Client: What chemical problem does the Spo0A C-terminal domain-containing protein from Lachnospiraceae pose for an antibody?

The target sequence is: MREKNIYEKIAEKYNTTPEEVRREMQIAIDTGFDNPDPAVQEEWKKMTLKGERPTPEEVINYAVKKTKRKIKI

The starting Fv is: VH: QVQLVESGGGVVQPGRSLRLSCAASGFIFMLSNMHWVRQAPGKGLEWVAVIRSLLDLTYSVDSVKGRFTISRDNSKNTLFLQMNSLRAEDTAVYYCAKDTSGGGRSNAFDVWGQGTTVTVSS VL: QSVLTQPPSVSAAPGQKVTISCSGSSSNIGRYSVSWYQQLPGTAPKLLIYDNNQRPSGIPDRFSGSKSGTSTTLGITGLQTGDEADYYCGTLDIKLSSLVFGGGTKLTVL

This is the structural model for those sequences.
Amino acid sequence: MREKNIYEKIAEKYNTTPEEVRREMQIAIDTGFDNPDPAVQEEWKKMTLKGERPTPEEVINYAVKKTKRKIKI
Amino acid sequence: QVQLVESGGGVVQPGRSLRLSCAASGFIFMLSNMHWVRQAPGKGLEWVAVIRSLLDLTYSVDSVKGRFTISRDNSKNTLFLQMNSLRAEDTAVYYCAKDTSGGGRSNAFDVWGQGTTVTVSS
Amino acid sequence: QSVLTQPPSVSAAPGQKVTISCSGSSSNIGRYSVSWYQQLPGTAPKLLIYDNNQRPSGIPDRFSGSKSGTSTTLGITGLQTGDEADYYCGTLDIKLSSLVFGGGTKLTVL
Repeated sequence: MREKNIYEKIAEKYNTTPEEVRREMQIAIDTGFDNPDPAVQEEWKKMTLKGERPTPEEVINYAVKKTKRKIKI
Repeated sequence: QVQLVESGGGVVQPGRSLRLSCAASGFIFMLSNMHWVRQAPGKGLEWVAVIRSLLDLTYSVDSVKGRFTISRDNSKNTLFLQMNSLRAEDTAVYYCAKDTSGGGRSNAFDVWGQGTTVTVSS
Repeated sequence: QSVLTQPPSVSAAPGQKVTISCSGSSSNIGRYSVSWYQQLPGTAPKLLIYDNNQRPSGIPDRFSGSKSGTSTTLGITGLQTGDEADYYCGTLDIKLSSLVFGGGTKLTVL
């Protein structure tokens, strides 16, 4: 069968749904993106965004590319 | 129940090292910003360091830069503070704190541990 | 000495109201949302107010927060002896690139 995506892996670990994990991840991203600390903002500037705000998929892709390996959960 | 439990405090001589741990439960650990806040005897609260969600970017107060390192192991739901080159002024109760992850752009600490005491004395 | 200034102590009788002020600058309170914390004797701090005036679940409405310009105020009505504690304001400071707390205010309920 197909490999579980990161939302499914986290959902299994925390006994919740992938949809809830994605929602919680977006909330965490929004908190960081709206944080006015210049050092935090400098890291956000390194990402390629399709819209005005980062999505969970964009942040995960950035984190994987930056570490050159899968995100540990 | 969201819970944070610190450990690893003790009495050490100046110049020595300690590593504090904070065991977390009841929330998705990797999605939370985690902080250390300290309180010297009879004094107020002082923020020490943060490790931010997802990318694990870290920031700390100037007085501890180069000496203290905040880190975490998401697979073990554990936050750490490695404290090197300890000084008498580092004597404090050290609290682990969770940044609020819900509903706002707040940098508020909604859950705190009970603290672990570090005493740096000759 | 903190960049956020609070009175060292305030006092009032049971049933009365007190306010606790916290003064900062355009680099902190004037720019970022404020939180307030209660620390009962011998215990860890507890969040009372976030986002200037919001109460977490379980915090009674006799605790209130407000912000104007570079100052913020915690209000407590219907004082109880169990409210004797230290109270701290907290926020970000862009110049320090850090979170900062006020020096704390000891509330005595006489």

Consultant: Its largely helical site mixes hydrophobic side chains with charged ones, so a binder must cover the former without stranding the latter away from water. Every structure and outcome here is predicted, and none is measured. H: and L: mark the binder's heavy and light chains, target residues have no prefix, and numbering is sequential along each chain.

Client: The first round pairs H:F27Y with H:L31V in CDR-H1. H:F27 grazes Y14, while H:L31 rests against E24 and M25. What outcome would you anticipate?

Consultant: A large predicted improvement, making this the incumbent, the best design so far. Both new residues keep the old contacts, but the pose shifts. H:I28 gains V21 and E24, and H:M30 gains Y14, while H:Y59 leaves A39 and V40, and L:I94 leaves P38. The shorter valine may let the loop settle closer, though this round cannot separate the mutations.

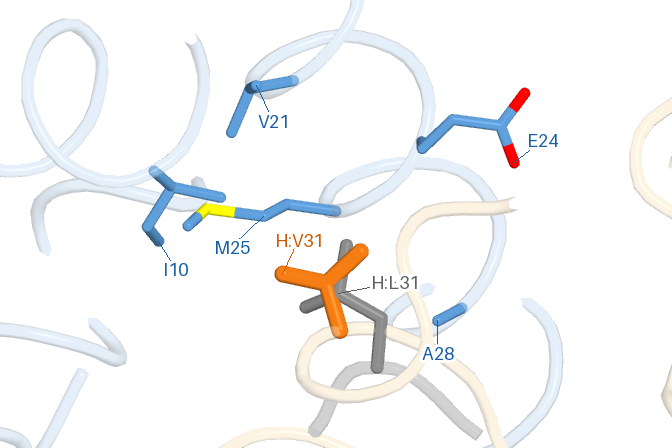
H:L31V, with the old side chain gray, the new one orange, and target residues including E24 and M25 blue. Throughout, dashed lines are the polar contacts of just the one model drawn; only those that persist from model to model count as bonds in the text.

Client: In CDR-H2, H:L57 lies against V40 and E43. What does H:L57Y do to binding?

Consultant: It is predicted to weaken binding sharply, so leucine stays. No reliable pose emerges, but tyrosine may simply be too bulky here.

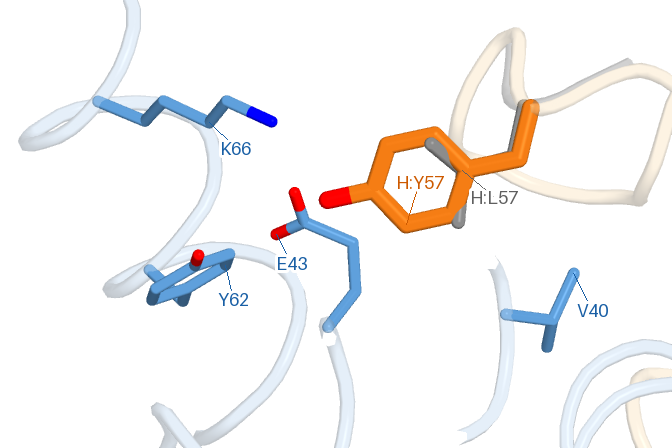
H:L57Y beside target V40, E43, Y62 and K66.

Client: L:D93 in CDR-L3 only brushes P36. How does predicted affinity change with L:D93V?

Consultant: It falls steeply, and the incumbent stands. Valine finds no stable contact. Elsewhere, H:M30 loses Y14 and I73, and H:N33 loses its hydrogen bond to the A28 backbone. New contacts, including H:L55 with W44, apparently cannot compensate, and the damage looks indirect.

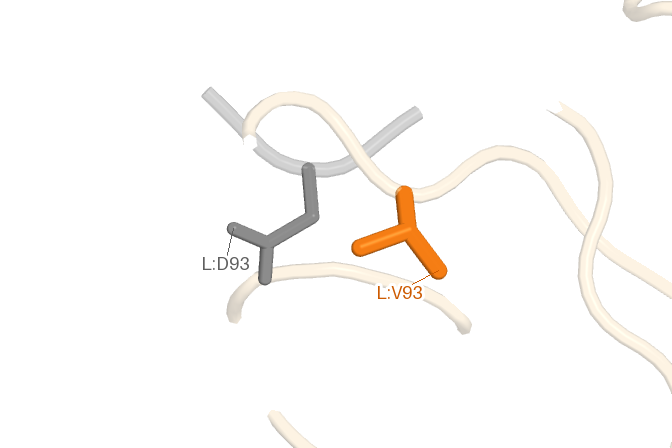
L:D93V, with no target residue near enough to draw.

Client: H:Y59 in CDR-H2 contacts D37, while H:G104 in CDR-H3 has no steady partner. Is H:Y59F with H:G104S positive, negative or null for affinity?

Consultant: Strongly negative, by prediction, so neither is kept. The binding geometry becomes uncertain. Losing the tyrosine hydroxyl or glycine's backbone freedom could each be responsible.

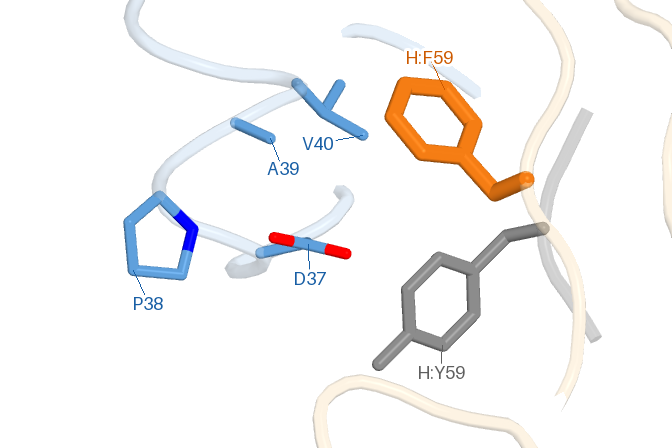
H:Y59F near target D37, P38, A39 and V40.

Client: H:I28 touches Y14, T16, E20, V21 and E24, and H:L55 in CDR-H2 meets Y62 and A63. What would you expect from H:I28L plus H:L55F?

Consultant: A large computed decline, and both are dropped. There is no trustworthy pose to inspect. Both residues remain hydrophobic, which suggests that shape matters at one position or both.

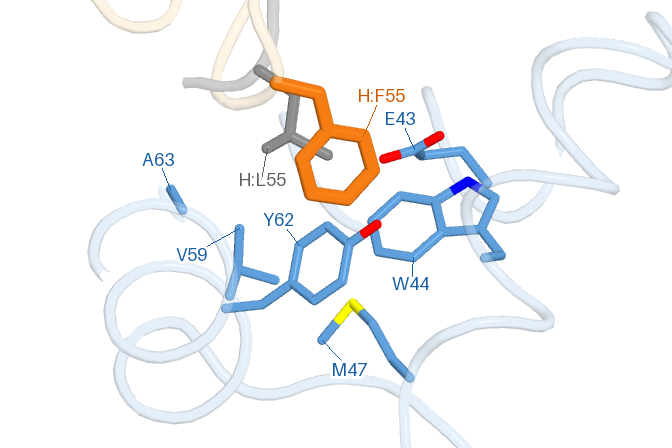
H:L55F among target W44, M47, V59, Y62 and A63.

Client: H:N107 in CDR-H3 skims T31. What does H:N107S do?

Consultant: It greatly weakens modelled binding, so asparagine remains. The variant has no dependable placement, and so faint an original contact does not explain the loss.

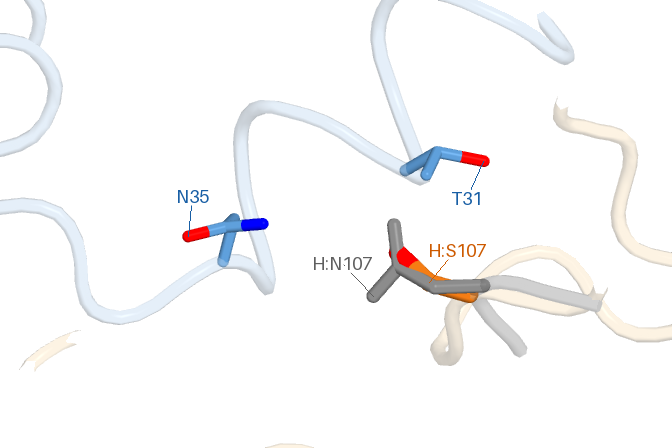
H:N107S near target T31 and N35.

Client: Its neighbour H:S106 also grazes T31. Describe the change in predicted affinity with H:S106D.

Consultant: Predicted affinity drops heavily, and serine stays. With the pose unresolved, one possibility is that the added negative charge sits poorly near D30.

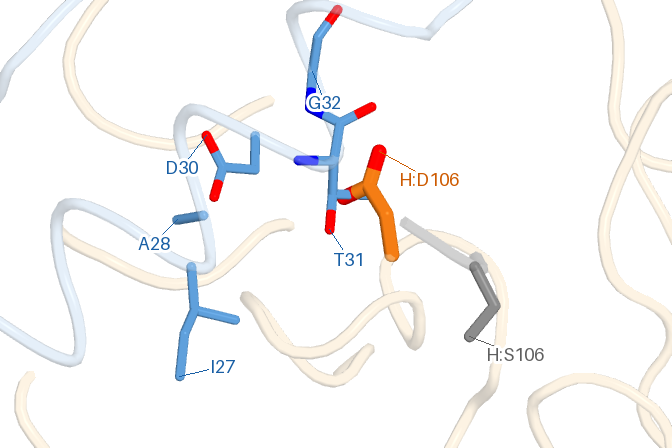
H:S106D beside target I27, D30 and T31.

Client: L:L92 in CDR-L3 leans on P36. How would you rate L:L92K?

Consultant: Very negative in the predictions, leaving the incumbent unchanged. No convincing pose results. Proline's nonpolar ring probably suits leucine better than a flexible, charged lysine.

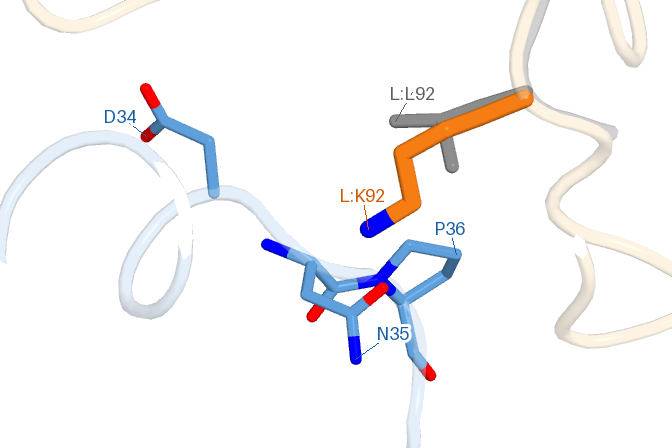
L:L92K beside target D34, N35 and P36.

Client: Back in CDR-H1, H:F29 makes only glancing contact with Y14. What would you anticipate from H:F29H?

Consultant: A steep predicted decline, so phenylalanine is retained. The pose is uncertain, but a smaller, more polar ring might support the loop less well.

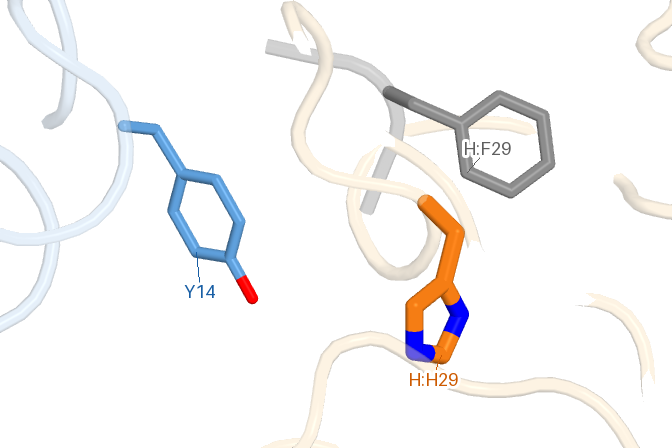
H:F29H near target Y14.

Client: H:R52 in CDR-H2 lies against G32 and N35 and hydrogen-bonds to N35. What does H:R52L do to binding?

Consultant: It strengthens predicted binding and joins the incumbent. Leucine keeps G32 and gives up N35, while H:L55 gains M47. Partly burying arginine's charge may cost more than its hydrogen bond repays.

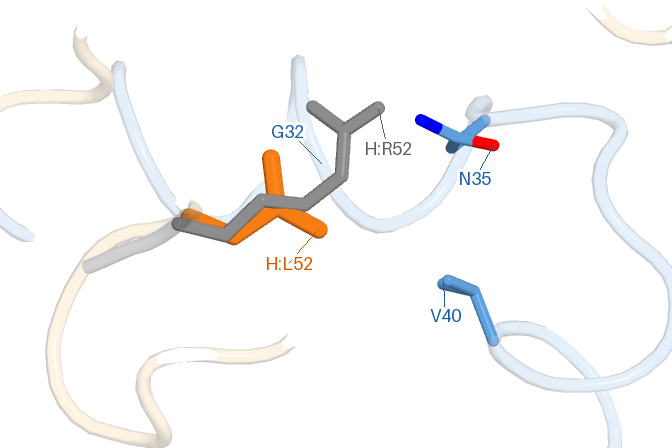
H:R52L beside target G32, N35 and V40.

Client: H:L55 now nestles against M47, V59, Y62 and A63. How does predicted affinity respond to H:L55E?

Consultant: It falls sharply, so leucine stays. No reliable arrangement emerges, plausibly because glutamate would have to shed water in a hydrophobic patch that offers its charge little in return.

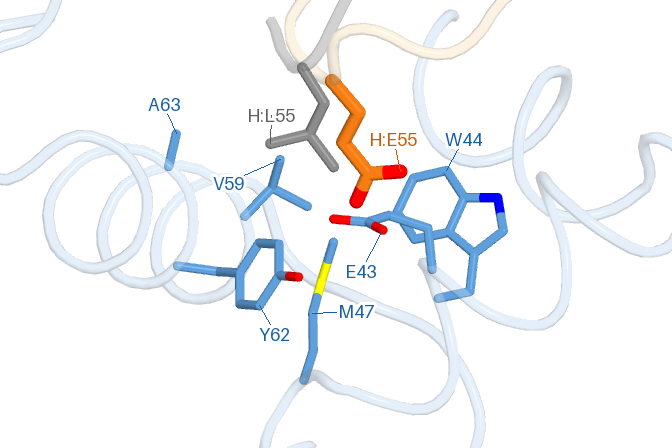
H:L55E among target M47, V59, Y62 and A63.

Client: H:G102 in CDR-H3 has no lasting target contact. Is H:G102Q positive, negative or null?

Consultant: Positive, the predictions say, and it is carried forward. Glutamine has no steady partner either, so the contacts do not explain the gain.

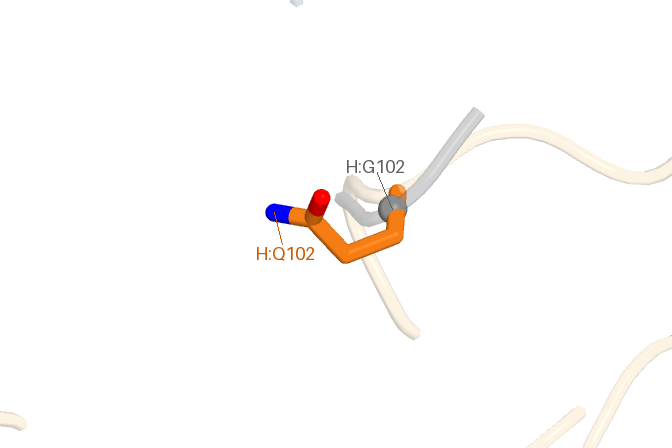
H:G102Q, with no target residue near enough to draw.

Client: H:Y27 lightly touches Y14. What would you expect from reverting it with H:Y27F?

Consultant: Essentially no predicted change, so the incumbent keeps tyrosine. Phenylalanine grazes Y14 just the same. The hydroxyl seems dispensable, which points to H:L31V as the likely source of the first round's gain.

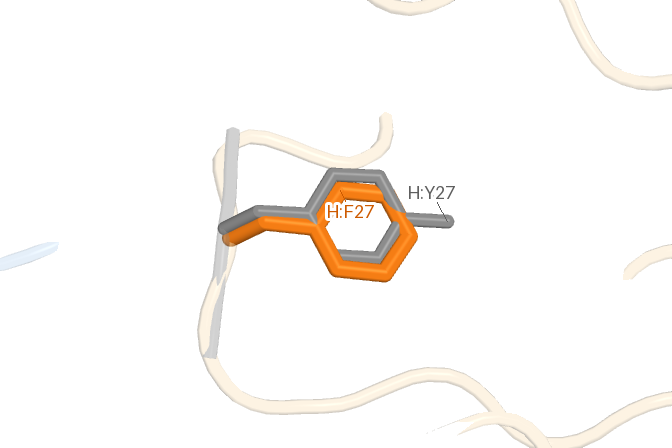
H:Y27F, with no target residue near enough to draw.

Client: H:F29 still just brushes Y14. What does H:F29I do?

Consultant: It weakens computed binding greatly and is discarded. Isoleucine holds no steady contact. H:I28 trades T16, E20 and V21 for I10, while H:M30 gains I71 and H:L55 gains W44. Since histidine also fares badly, the phenyl ring may position the loop in a way that neither aromaticity nor hydrophobicity alone can.

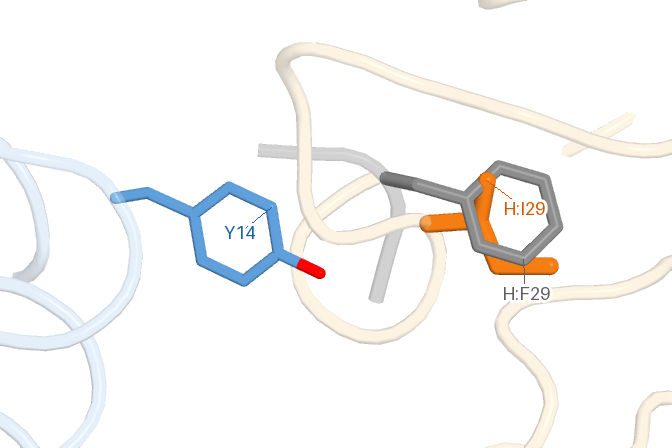
H:F29I near target Y14.

Client: H:S101 in CDR-H3 makes a backbone hydrogen bond to R23 and touches E24. Describe the effect of H:S101Y.

Consultant: Predicted affinity falls, though less drastically than in the other losses, and serine stays. Tyrosine reaches I27, D30 and T31 and hydrogen-bonds to D34, but the R23 and E24 contacts vanish, and H:R105 leaves R53. The new contacts seem worth less than those they displace.

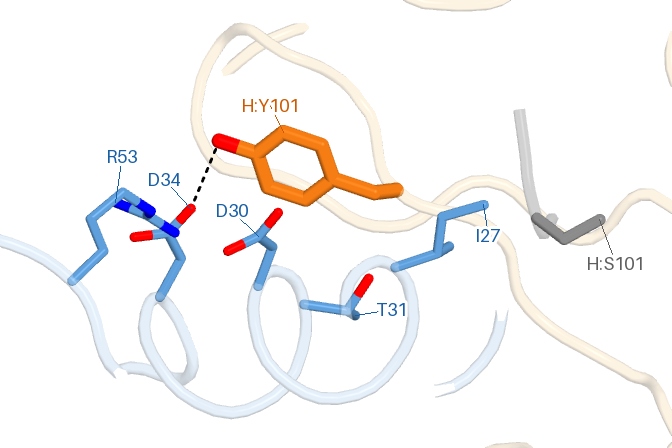
H:S101Y with target I27, D30, T31, D34 and R53.

Client: Which design comes out best overall?

Consultant: The one carrying H:F27Y, H:L31V, H:R52L and H:G102Q. It is predicted to bind far better than the start, with a confidently modelled interface.

Its sequence is: VH: QVQLVESGGGVVQPGRSLRLSCAASGYIFMVSNMHWVRQAPGKGLEWVAVILSLLDLTYSVDSVKGRFTISRDNSKNTLFLQMNSLRAEDTAVYYCAKDTSQGGRSNAFDVWGQGTTVTVSS VL: QSVLTQPPSVSAAPGQKVTISCSGSSSNIGRYSVSWYQQLPGTAPKLLIYDNNQRPSGIPDRFSGSKSGTSTTLGITGLQTGDEADYYCGTLDIKLSSLVFGGGTKLTVL

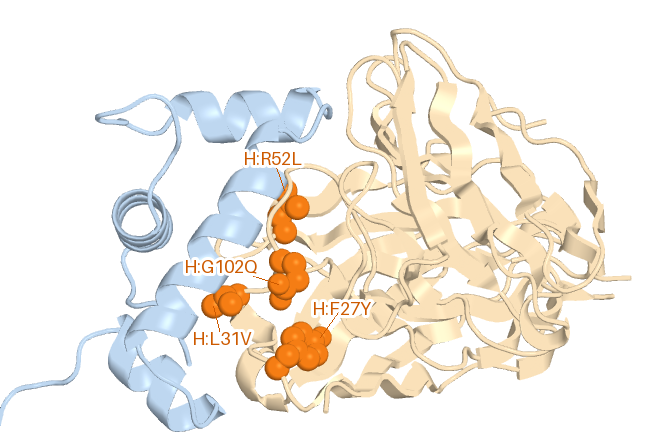
The final complex, with the target pale blue, the binder pale orange, and side chains that differ from the start as orange spheres.

Client: So what does this target want from a binder?

Consultant: The predictions favor moderately sized hydrophobic side chains in CDR-H1 and CDR-H2. H:I28, H:M30 and H:V31 cover the surface around Y14, V21 and M25. H:L52, H:L54, H:L55 and H:L57 cover I29, G32, V40, M47, V59 and Y62, while L:L92 and L:I94 meet P36.

Polar contacts complete the interface. H:N33, H:Y59, H:N74, H:N77 and H:S101 hydrogen-bond to A28, N35, K13, Y14 and R23 respectively, and H:R105 forms a salt bridge with D34.

The predictions disfavor the charged residues seen at H:52, H:55, H:106 and L:92, and bulky tyrosine at H:57 or H:101. They also favor keeping H:F29, H:N107 and L:D93, which hardly touch the target yet are costly to replace in these rounds.